Nanobody edits against a Neorhodopirellula lusitana thioredoxin family protein

The target is a thioredoxin family protein from Neorhodopirellula lusitana: MKSSTTIRFTTALLFAITIATSTVQAEIPWQRSPERTLQSARQSGKPIVVFVTTQWCHYCQKMKKQTWSDGQVQATISRDFEPLMLDGDKDQQIVKQLGIRGYPATLVYDSHGSFLAMKSGFMTPEVATNWLSATRRR

The starting nanobody, numbered sequentially along its chain: QVQLVESGGGLVQAGGSLRLSCAASGSTFSIYSMGWYRQAPGKQRDFLAVINSEGGTYYADSVKGRFTISRDNAKNTAYLQMNSLKVEDTAVYYCAANVGRSLEFPYWGQGTQVTVSS

Predicted starting complex, target first:
């Protein structure tokens, strides 16, 4: 007496529990000290992004409000960069040393503080994301 | 590659003046940012002055009005004119150069001693 074996296909329903982590879109944690930022970059191995601003610059305020507040830009910087902010009035020593001539300016450095790239003027969130990603591949 | 040599240090009485020189070699001087620093025994190295390639300057508050940074691109030399010297200006003085836009000066001189006596 041979028993027929019935093969049952059980569809395992994988419920992906989407933990609704509120992705708190954290503000970019702009460091203010070049020395501490370099120390952090050497430890993390991340390149440094430098934003050079001044208090009375319309396009600097626009970039803070639009570009540095954009969720994709924030995610890109949080993942891949050590962020440093310099002010052309408060940080004149370093701003003169870097030869900054106009605001805003955005610069990228390797993890050892060697200059990689600079973008003068306002960048939209899309332009900034693409530019930052391109500088990492260098 | 840049090499920097300071000169013009020495002993001076308080109220006196000195001019320090920083001779640069090994690269195109006209594109440098140049800085002056000092270090007293047991203290951190202090910023004094910076001059960029276009002649723009910035000074530490402690020396503003007494010290003047300048450059002579024809001689590949930066200068620090120090007037109204005080005993607390006694230190080893260093020049520094930045060829690119590096966040730290990559090139430093060996230093020259300045001693201000009362």
């Amino acid at each position: 007496m041979k028993s027929s074996t019935t093969i049952r296909f059980t569809t395992a329903l994988l419920f992906a529990i989407t933990i609704a982590t509120s992705t708190v879109q954290a503000e970019i944690p702009w460091q203010r000290s070049p020395e501490r930022t370099l120390q952090s970059a050497r430890q993390s191995g991340k390149p440094i992004v430098v934003f050079v601003t001044t208090q009375w610059c319309h396009y600097c305020q626009k970039m803070k409000k639009q570009t540095w507040s954009d969720g994709q830009v924030q995610a890109t910087i949080s993942r891949d960069f050590e962020p440093l902010m310099l002010d052309g009035d408060k940080d004149q020593q370093i701003v003169k040393q870097l030869g900054i001539r106009g605001y805003p300016a955005t610069l990228v450095y390797d993890s050892h503080g060697s200059f990689l790239a600079m973008k003068s003027g306002f960048m939209t969130p899309e332009v900034a994301t693409n530019w930052l990603s391109a500088t990492r591949r260098r | 590659q840049v090499q920097l040599v300071e000169s013009g240090g020495g002993l001076v009485q308080a109220g006196g003046s000195l001019r320090l020189s920083c001779a640069a070699s090994g690269s195109t001087f006209s594109i440098y940012s140049m800085g002056w620093y000092r270090q007293a025994p047991g203290k951190q190295r202090d910023f004094l002055a910076v001059i960029n390639s276009e002649g723009g300057t910035y000074y530490a508050d402690s020396v503003k009005g007494r010290f003047t940074i300048s450059r002579d691109n024809a001689k590949n030399t930066a200068y620090l004119q120090m007037n109204s010297l005080k005993v607390e200006d006694t230190a080893v003085y260093y020049c520094a150069a930045n060829v690119g836009r590096s966040l730290e000066f990559p090139y430093w001189g060996q230093g020259t001693q300045v001693t201000v006596s009362s």

Every structure and effect here comes from computational prediction, and none is confirmed by experiment.

We begin with p.Glu54Asn + p.Arg101Ser, and the modelled interface deteriorates. In the parent sequence, Glu54 of CDR2 makes a salt bridge with target Arg101. The binder's own Arg101, in CDR3, hydrogen bonds to the target backbone and lies against Leu98, Phe115 and Met118. The mutant gives up both charges and has no reliable pose, and either edit could be responsible.

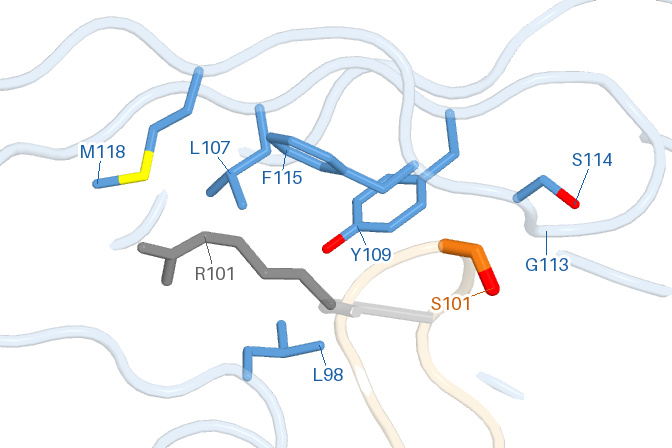
Binder p.Arg101Ser overlaid on the parent pose near target Leu98, Phe115 and Met118, with the old side chain gray, the new one orange and target residues blue. Throughout, dashed lines are the polar contacts of just the one model drawn; the description keeps to bonds found in a majority of the models.

With p.Glu54Met + p.Tyr58Gln, predicted affinity decreases sharply. Methionine cannot keep the salt bridge, and glutamine lacks the ring that CDR2's Tyr58 rests on Gln92, Gln93 and Lys96 of a target helix. No convincing pose emerges.

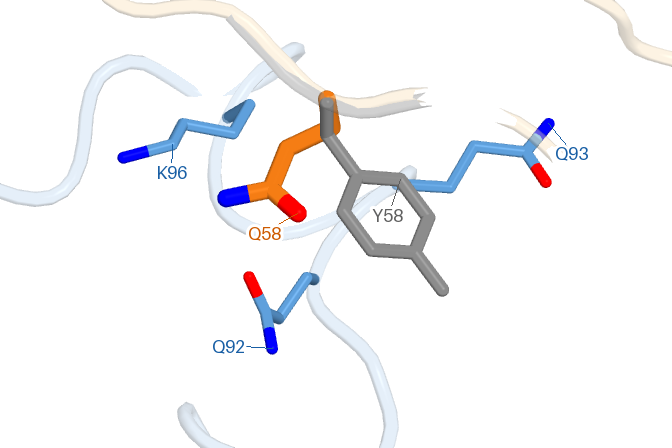
Binder p.Tyr58Gln overlaid on the parent pose, with target Gln92, Gln93 and Lys96.

The mutant p.Asn52Lys + p.Leu103Phe is far inferior by the score, and its placement is uncertain. Asn52 in CDR2 only grazes target Lys96, where a second lysine might be repelled. Leu103 in CDR3 nestles among target Leu38, Ile48, Leu98 and Tyr109, a hydrophobic pocket that a ring might overfill.

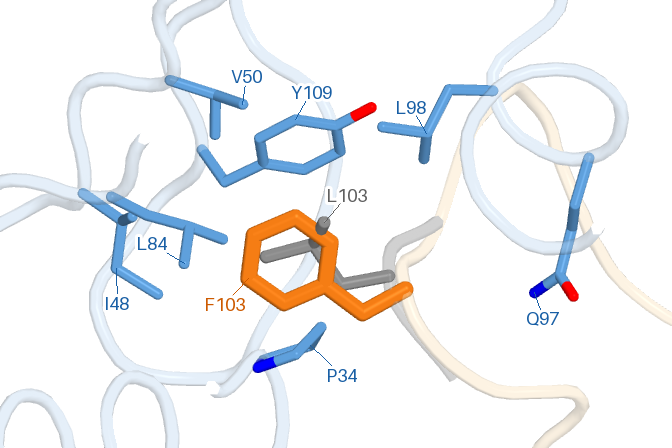
Binder p.Leu103Phe with target Ile48, Leu98 and Tyr109.

Under p.Phe105Tyr, the modelled interface deteriorates severely. Phe105 of CDR3 leans on target Gln97, and adding just a hydroxyl leaves the model unable to settle on a pose. The contacts do not explain why.

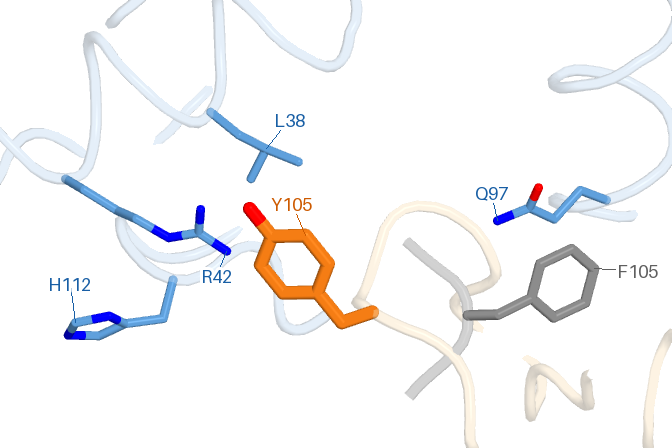
Binder p.Phe105Tyr overlaid on the parent pose, with target Leu38, Arg42 and Gln97.

For p.Asn52Gln + p.Leu103Phe, predicted affinity decreases steeply, with no dependable pose. The binder's position 52 stays neutral this time, so suspicion shifts toward the shared phenylalanine, although both mutants also lengthen residue 52.

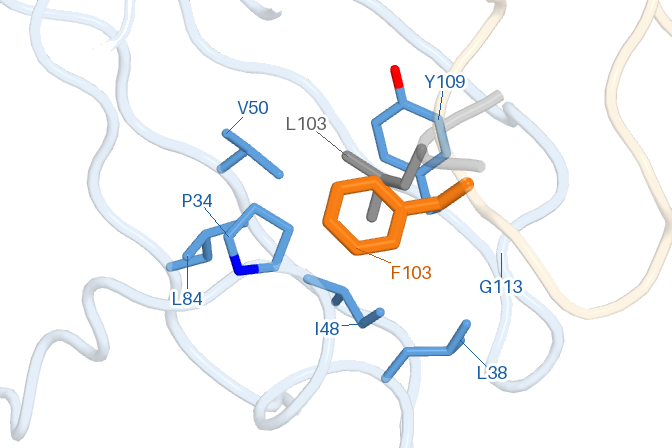
Binder p.Leu103Phe with target Leu38, Ile48 and Tyr109.

Next comes p.Tyr58Asn, which is much inferior by the score and cannot be placed reliably. This single edit isolates the binder's tyrosine. A short amide probably cannot cover target Gln92, Gln93 and Lys96 as the ring does.

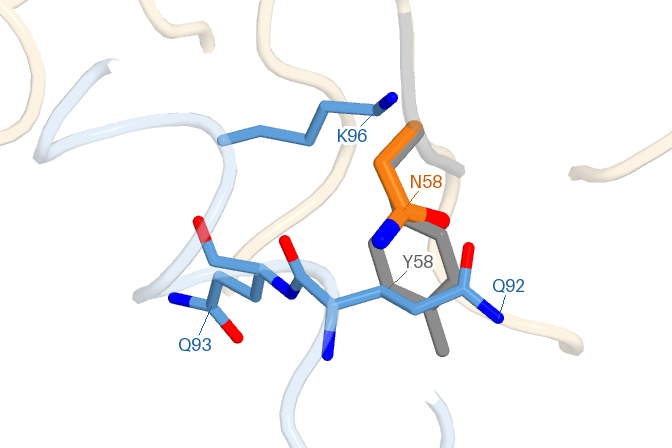
Binder p.Tyr58Asn overlaid on the parent pose, with target Gln92, Gln93 and Lys96.

With p.Tyr58Leu, the modelled interface deteriorates greatly, and the pose is again unresolved. Hydrophobicity alone seems insufficient here: this polar face of the target helix may need tyrosine's flat surface, its hydroxyl or both.

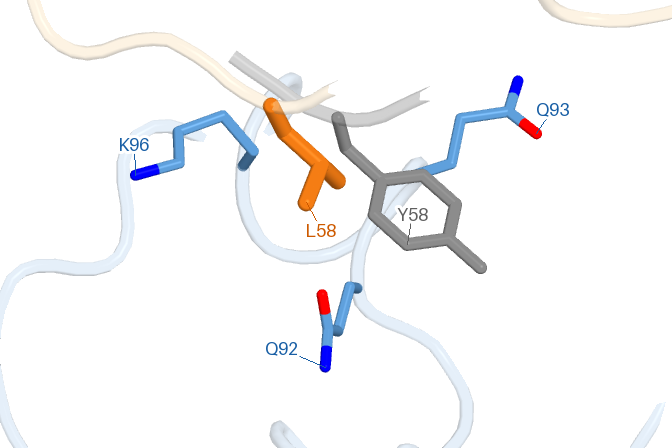
Binder p.Tyr58Leu with target Gln92, Gln93 and Lys96.

The edit p.Thr57Gly decreases predicted affinity considerably. Thr57 of CDR2 hardly reaches target Lys96, so lost contact cannot readily explain the absence of a firm pose. Glycine may loosen the backbone next to the binder's Tyr58.

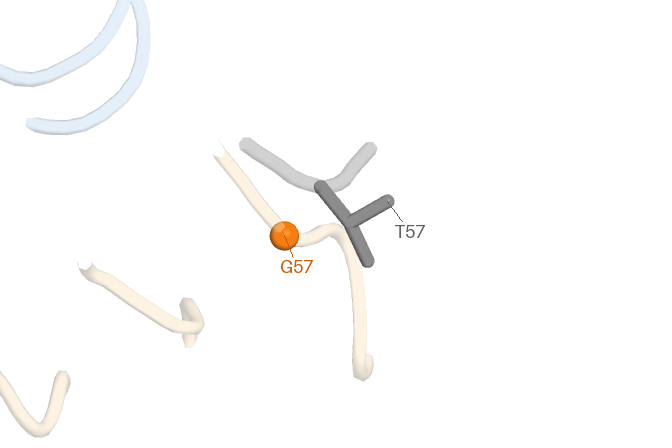
Binder p.Thr57Gly, with no target residue near enough to be drawn.

With p.Tyr32Asn + p.Phe105Tyr, the modelled interface improves, and this mutant becomes the parent sequence. Tyr32 in CDR1 has no consistent target contact, whereas Asn32 brushes target Gln97, and Tyr105 rests on Gln97 as phenylalanine did. Binder Asn98 gains a hydrogen bond to the Gln97 backbone, while binder Val50 loses its packing on that residue. Since Tyr105 alone fares badly, Asn32 makes the difference between those two mutants, perhaps by letting the loops resettle. We cannot say whether it would help alone.

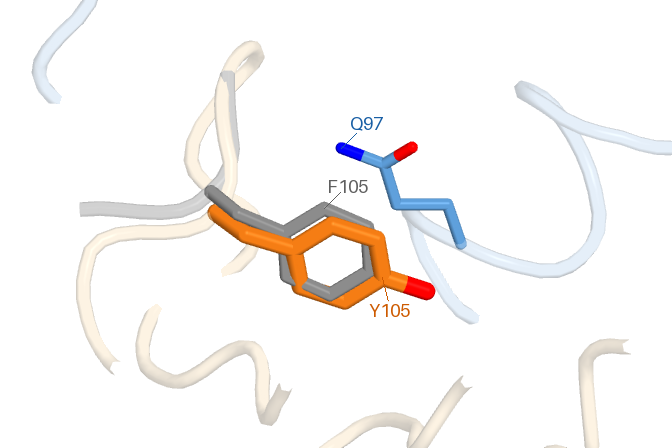
Binder p.Phe105Tyr with target Gln97.

Against this parent sequence, p.Ser102Leu is far inferior by the score and yields no trustworthy pose. Ser102 in CDR3 lightly touches target Gln97, Leu98, Tyr109 and Gly113. Leucine may simply be too bulky for that spot.

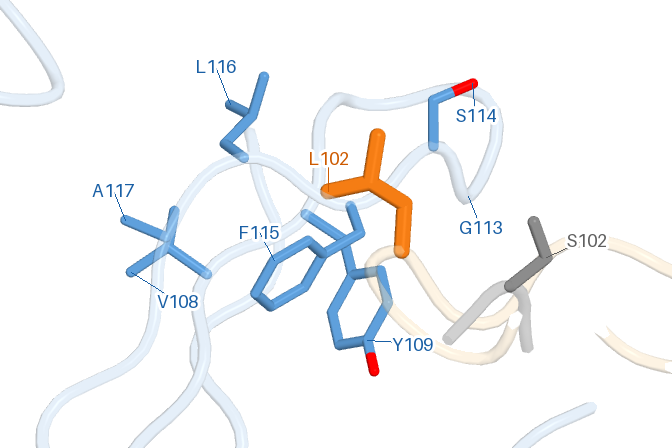
Binder p.Ser102Leu overlaid on the parent pose, with target Tyr109, Gly113 and Phe115.

After p.Gly56Ser, predicted affinity is essentially unchanged. Where this CDR2 glycine skims target Lys96, serine packs against it and forms a hydrogen bond. Binder Tyr58 also gains contact with Lys96, and the like-charged Arg101 residues of the two chains are no longer close. These apparent gains bring no net benefit, and the edit is not kept.

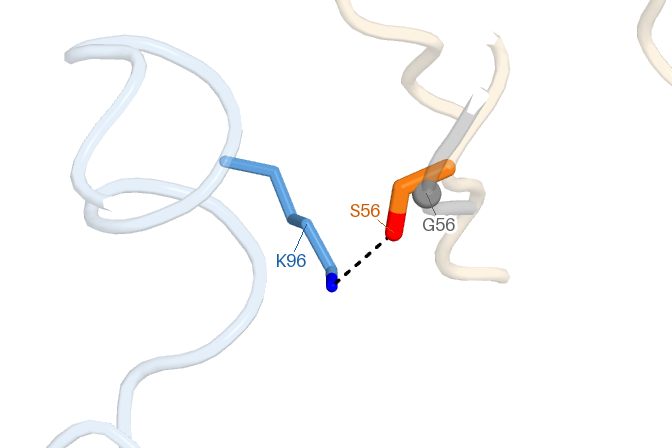
Binder p.Gly56Ser with target Lys96.

The modelled interface deteriorates heavily with p.Leu103Ser. In the current parent sequence, Leu103 contacts target Leu98 and Tyr109 while its backbone hydrogen bonds to Gln97. Serine gives no stable placement, presumably because a small polar group leaves the hydrophobic pocket unfilled.

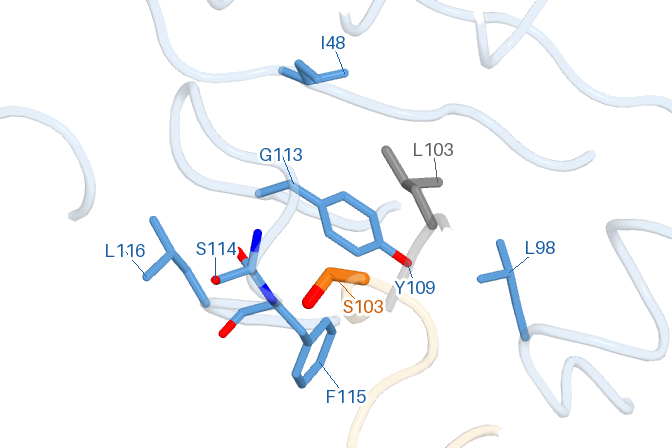
Binder p.Leu103Ser overlaid on the parent pose, with target Ile48, Leu98 and Tyr109.

For p.Ser33Asp, predicted affinity decreases drastically, and the pose is undetermined. Ser33 of CDR1 sits against target Gln97 and hydrogen bonds to its backbone. Aspartate cannot donate that bond, and its charge would likely be unwelcome near the carbonyls at the end of the helix.

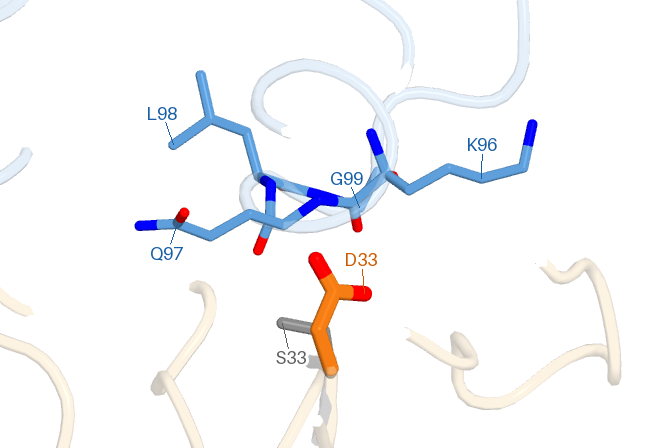
Binder p.Ser33Asp overlaid on the parent pose, with target Lys96, Gln97, Leu98 and Gly99.

The pair p.Gly100Glu + p.Leu103Phe is greatly inferior by the score, without a credible pose. Gly100 in CDR3 just reaches target Phe115, and glutamate adds bulk and charge there. Phe103 has now fared badly with three different partners, which suggests a poor fit in the pocket, though it is never tested alone.

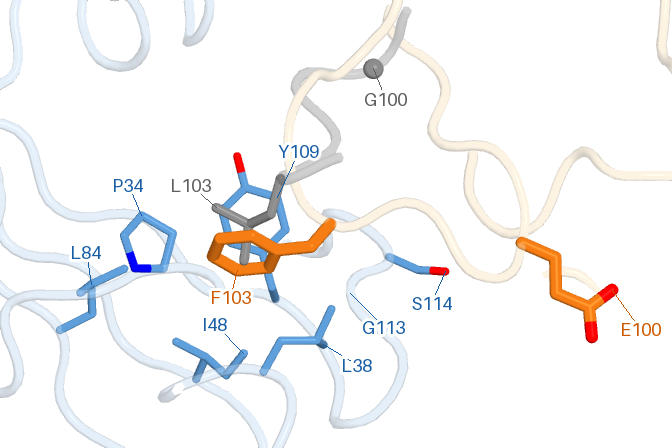
Binder p.Gly100Glu + p.Leu103Phe with target Leu38, Ile48 and Tyr109.

With p.Asn52Pro, predicted affinity increases, and the edit joins the parent sequence. Proline packs against target Lys96, which asparagine only grazed, and the backbone of binder Gly56 gains a hydrogen bond to that lysine. The two Arg101 residues also cease to be close, though that happens with Ser56 to no net benefit. The compact, rigid ring plausibly holds CDR2 in a shape that suits the lysine.

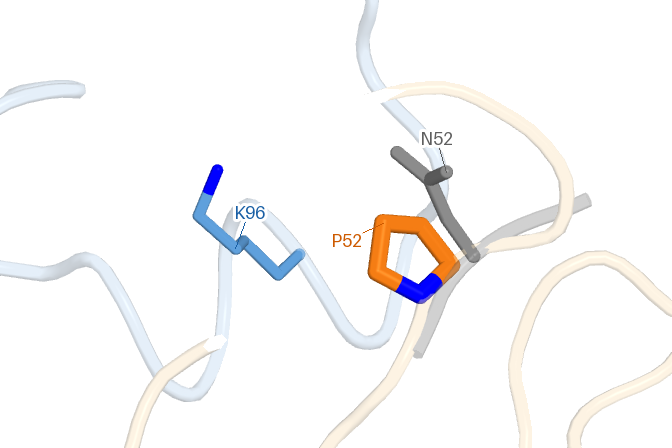
Binder p.Asn52Pro with target Lys96.

The mutant p.Asn32Gly + p.Val50Thr is inferior by the score. Gly32 loses asparagine's light contacts with target Gln97, Leu98 and Gly99, and the more polar Thr50 in CDR2 only skims Lys96, where valine packed. Binder Gly56 loses its bond to Lys96, and binder Asn98 its packing on Gln97. A backbone hydrogen bond gained between binder Leu103 and target Gly113 evidently does not compensate, and the two edits' effects cannot be separated.

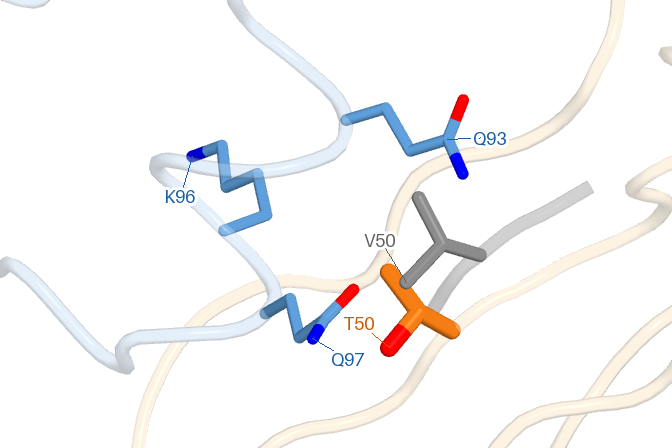
Binder p.Val50Thr with target Gln93, Lys96 and Gln97.

With p.Tyr58Asp, the modelled interface deteriorates markedly. Aspartate contacts target Lys96 but gives up the ring's packing on Gln92 and Gln93, and binder Glu54 stops packing on target Arg101. As with the other replacements here, the likely cost is the loss of tyrosine's broad coverage of the helix.

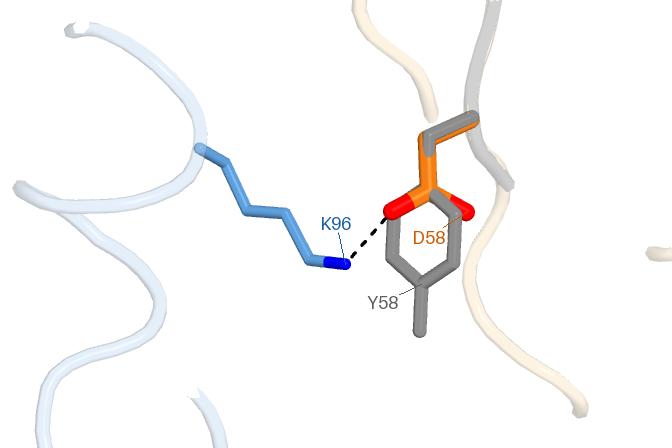
Binder p.Tyr58Asp, with the parent binder overlaid on the new pose, beside target Lys96.

The best design carries p.Tyr32Asn + p.Asn52Pro + p.Phe105Tyr. It is far superior to the start by the score, and its interface is predicted with confidence: QVQLVESGGGLVQAGGSLRLSCAASGSTFSINSMGWYRQAPGKQRDFLAVIPSEGGTYYADSVKGRFTISRDNAKNTAYLQMNSLKVEDTAVYYCAANVGRSLEYPYWGQGTQVTVSS

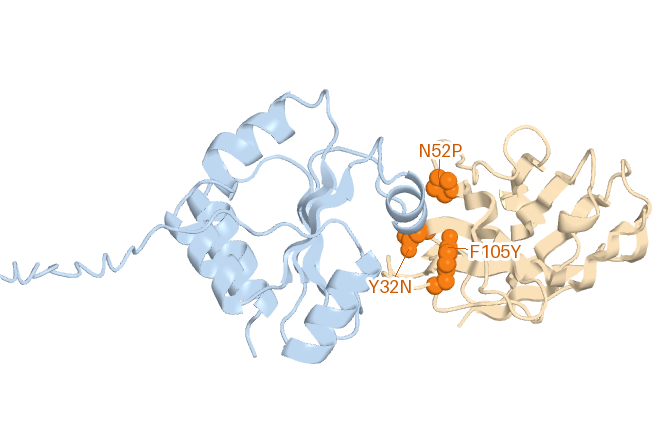
The whole final complex, with the target pale blue, the binder pale orange and side chains that differ from the start as orange spheres.

So what does this target want? The predictions favor a close fit along its helix from Gln92 to Leu98. On the binder, that means tyrosine at 58 over Gln92 and Gln93, with framework Phe47 alongside, and compact nonpolar Val50 and Pro52 against Lys96. Target Gln97 is met by the small hydrogen bond donors Ser33 and Asn98, and by Tyr105, which is favored only in company with Asn32.

In CDR3, they favor leucine at 103 against target Leu98 and Tyr109, a small residue at 102, and the long Arg101 across target Phe115 and Met118. Binder Glu54 and Glu104 form salt bridges with target Arg101 and Arg42, although neither they nor binder Arg101 are tested singly. The predictions disfavor replacing the binder's Tyr58, placing aspartate at 33 or glycine at 57, enlarging 102, and putting serine or probably phenylalanine at 103.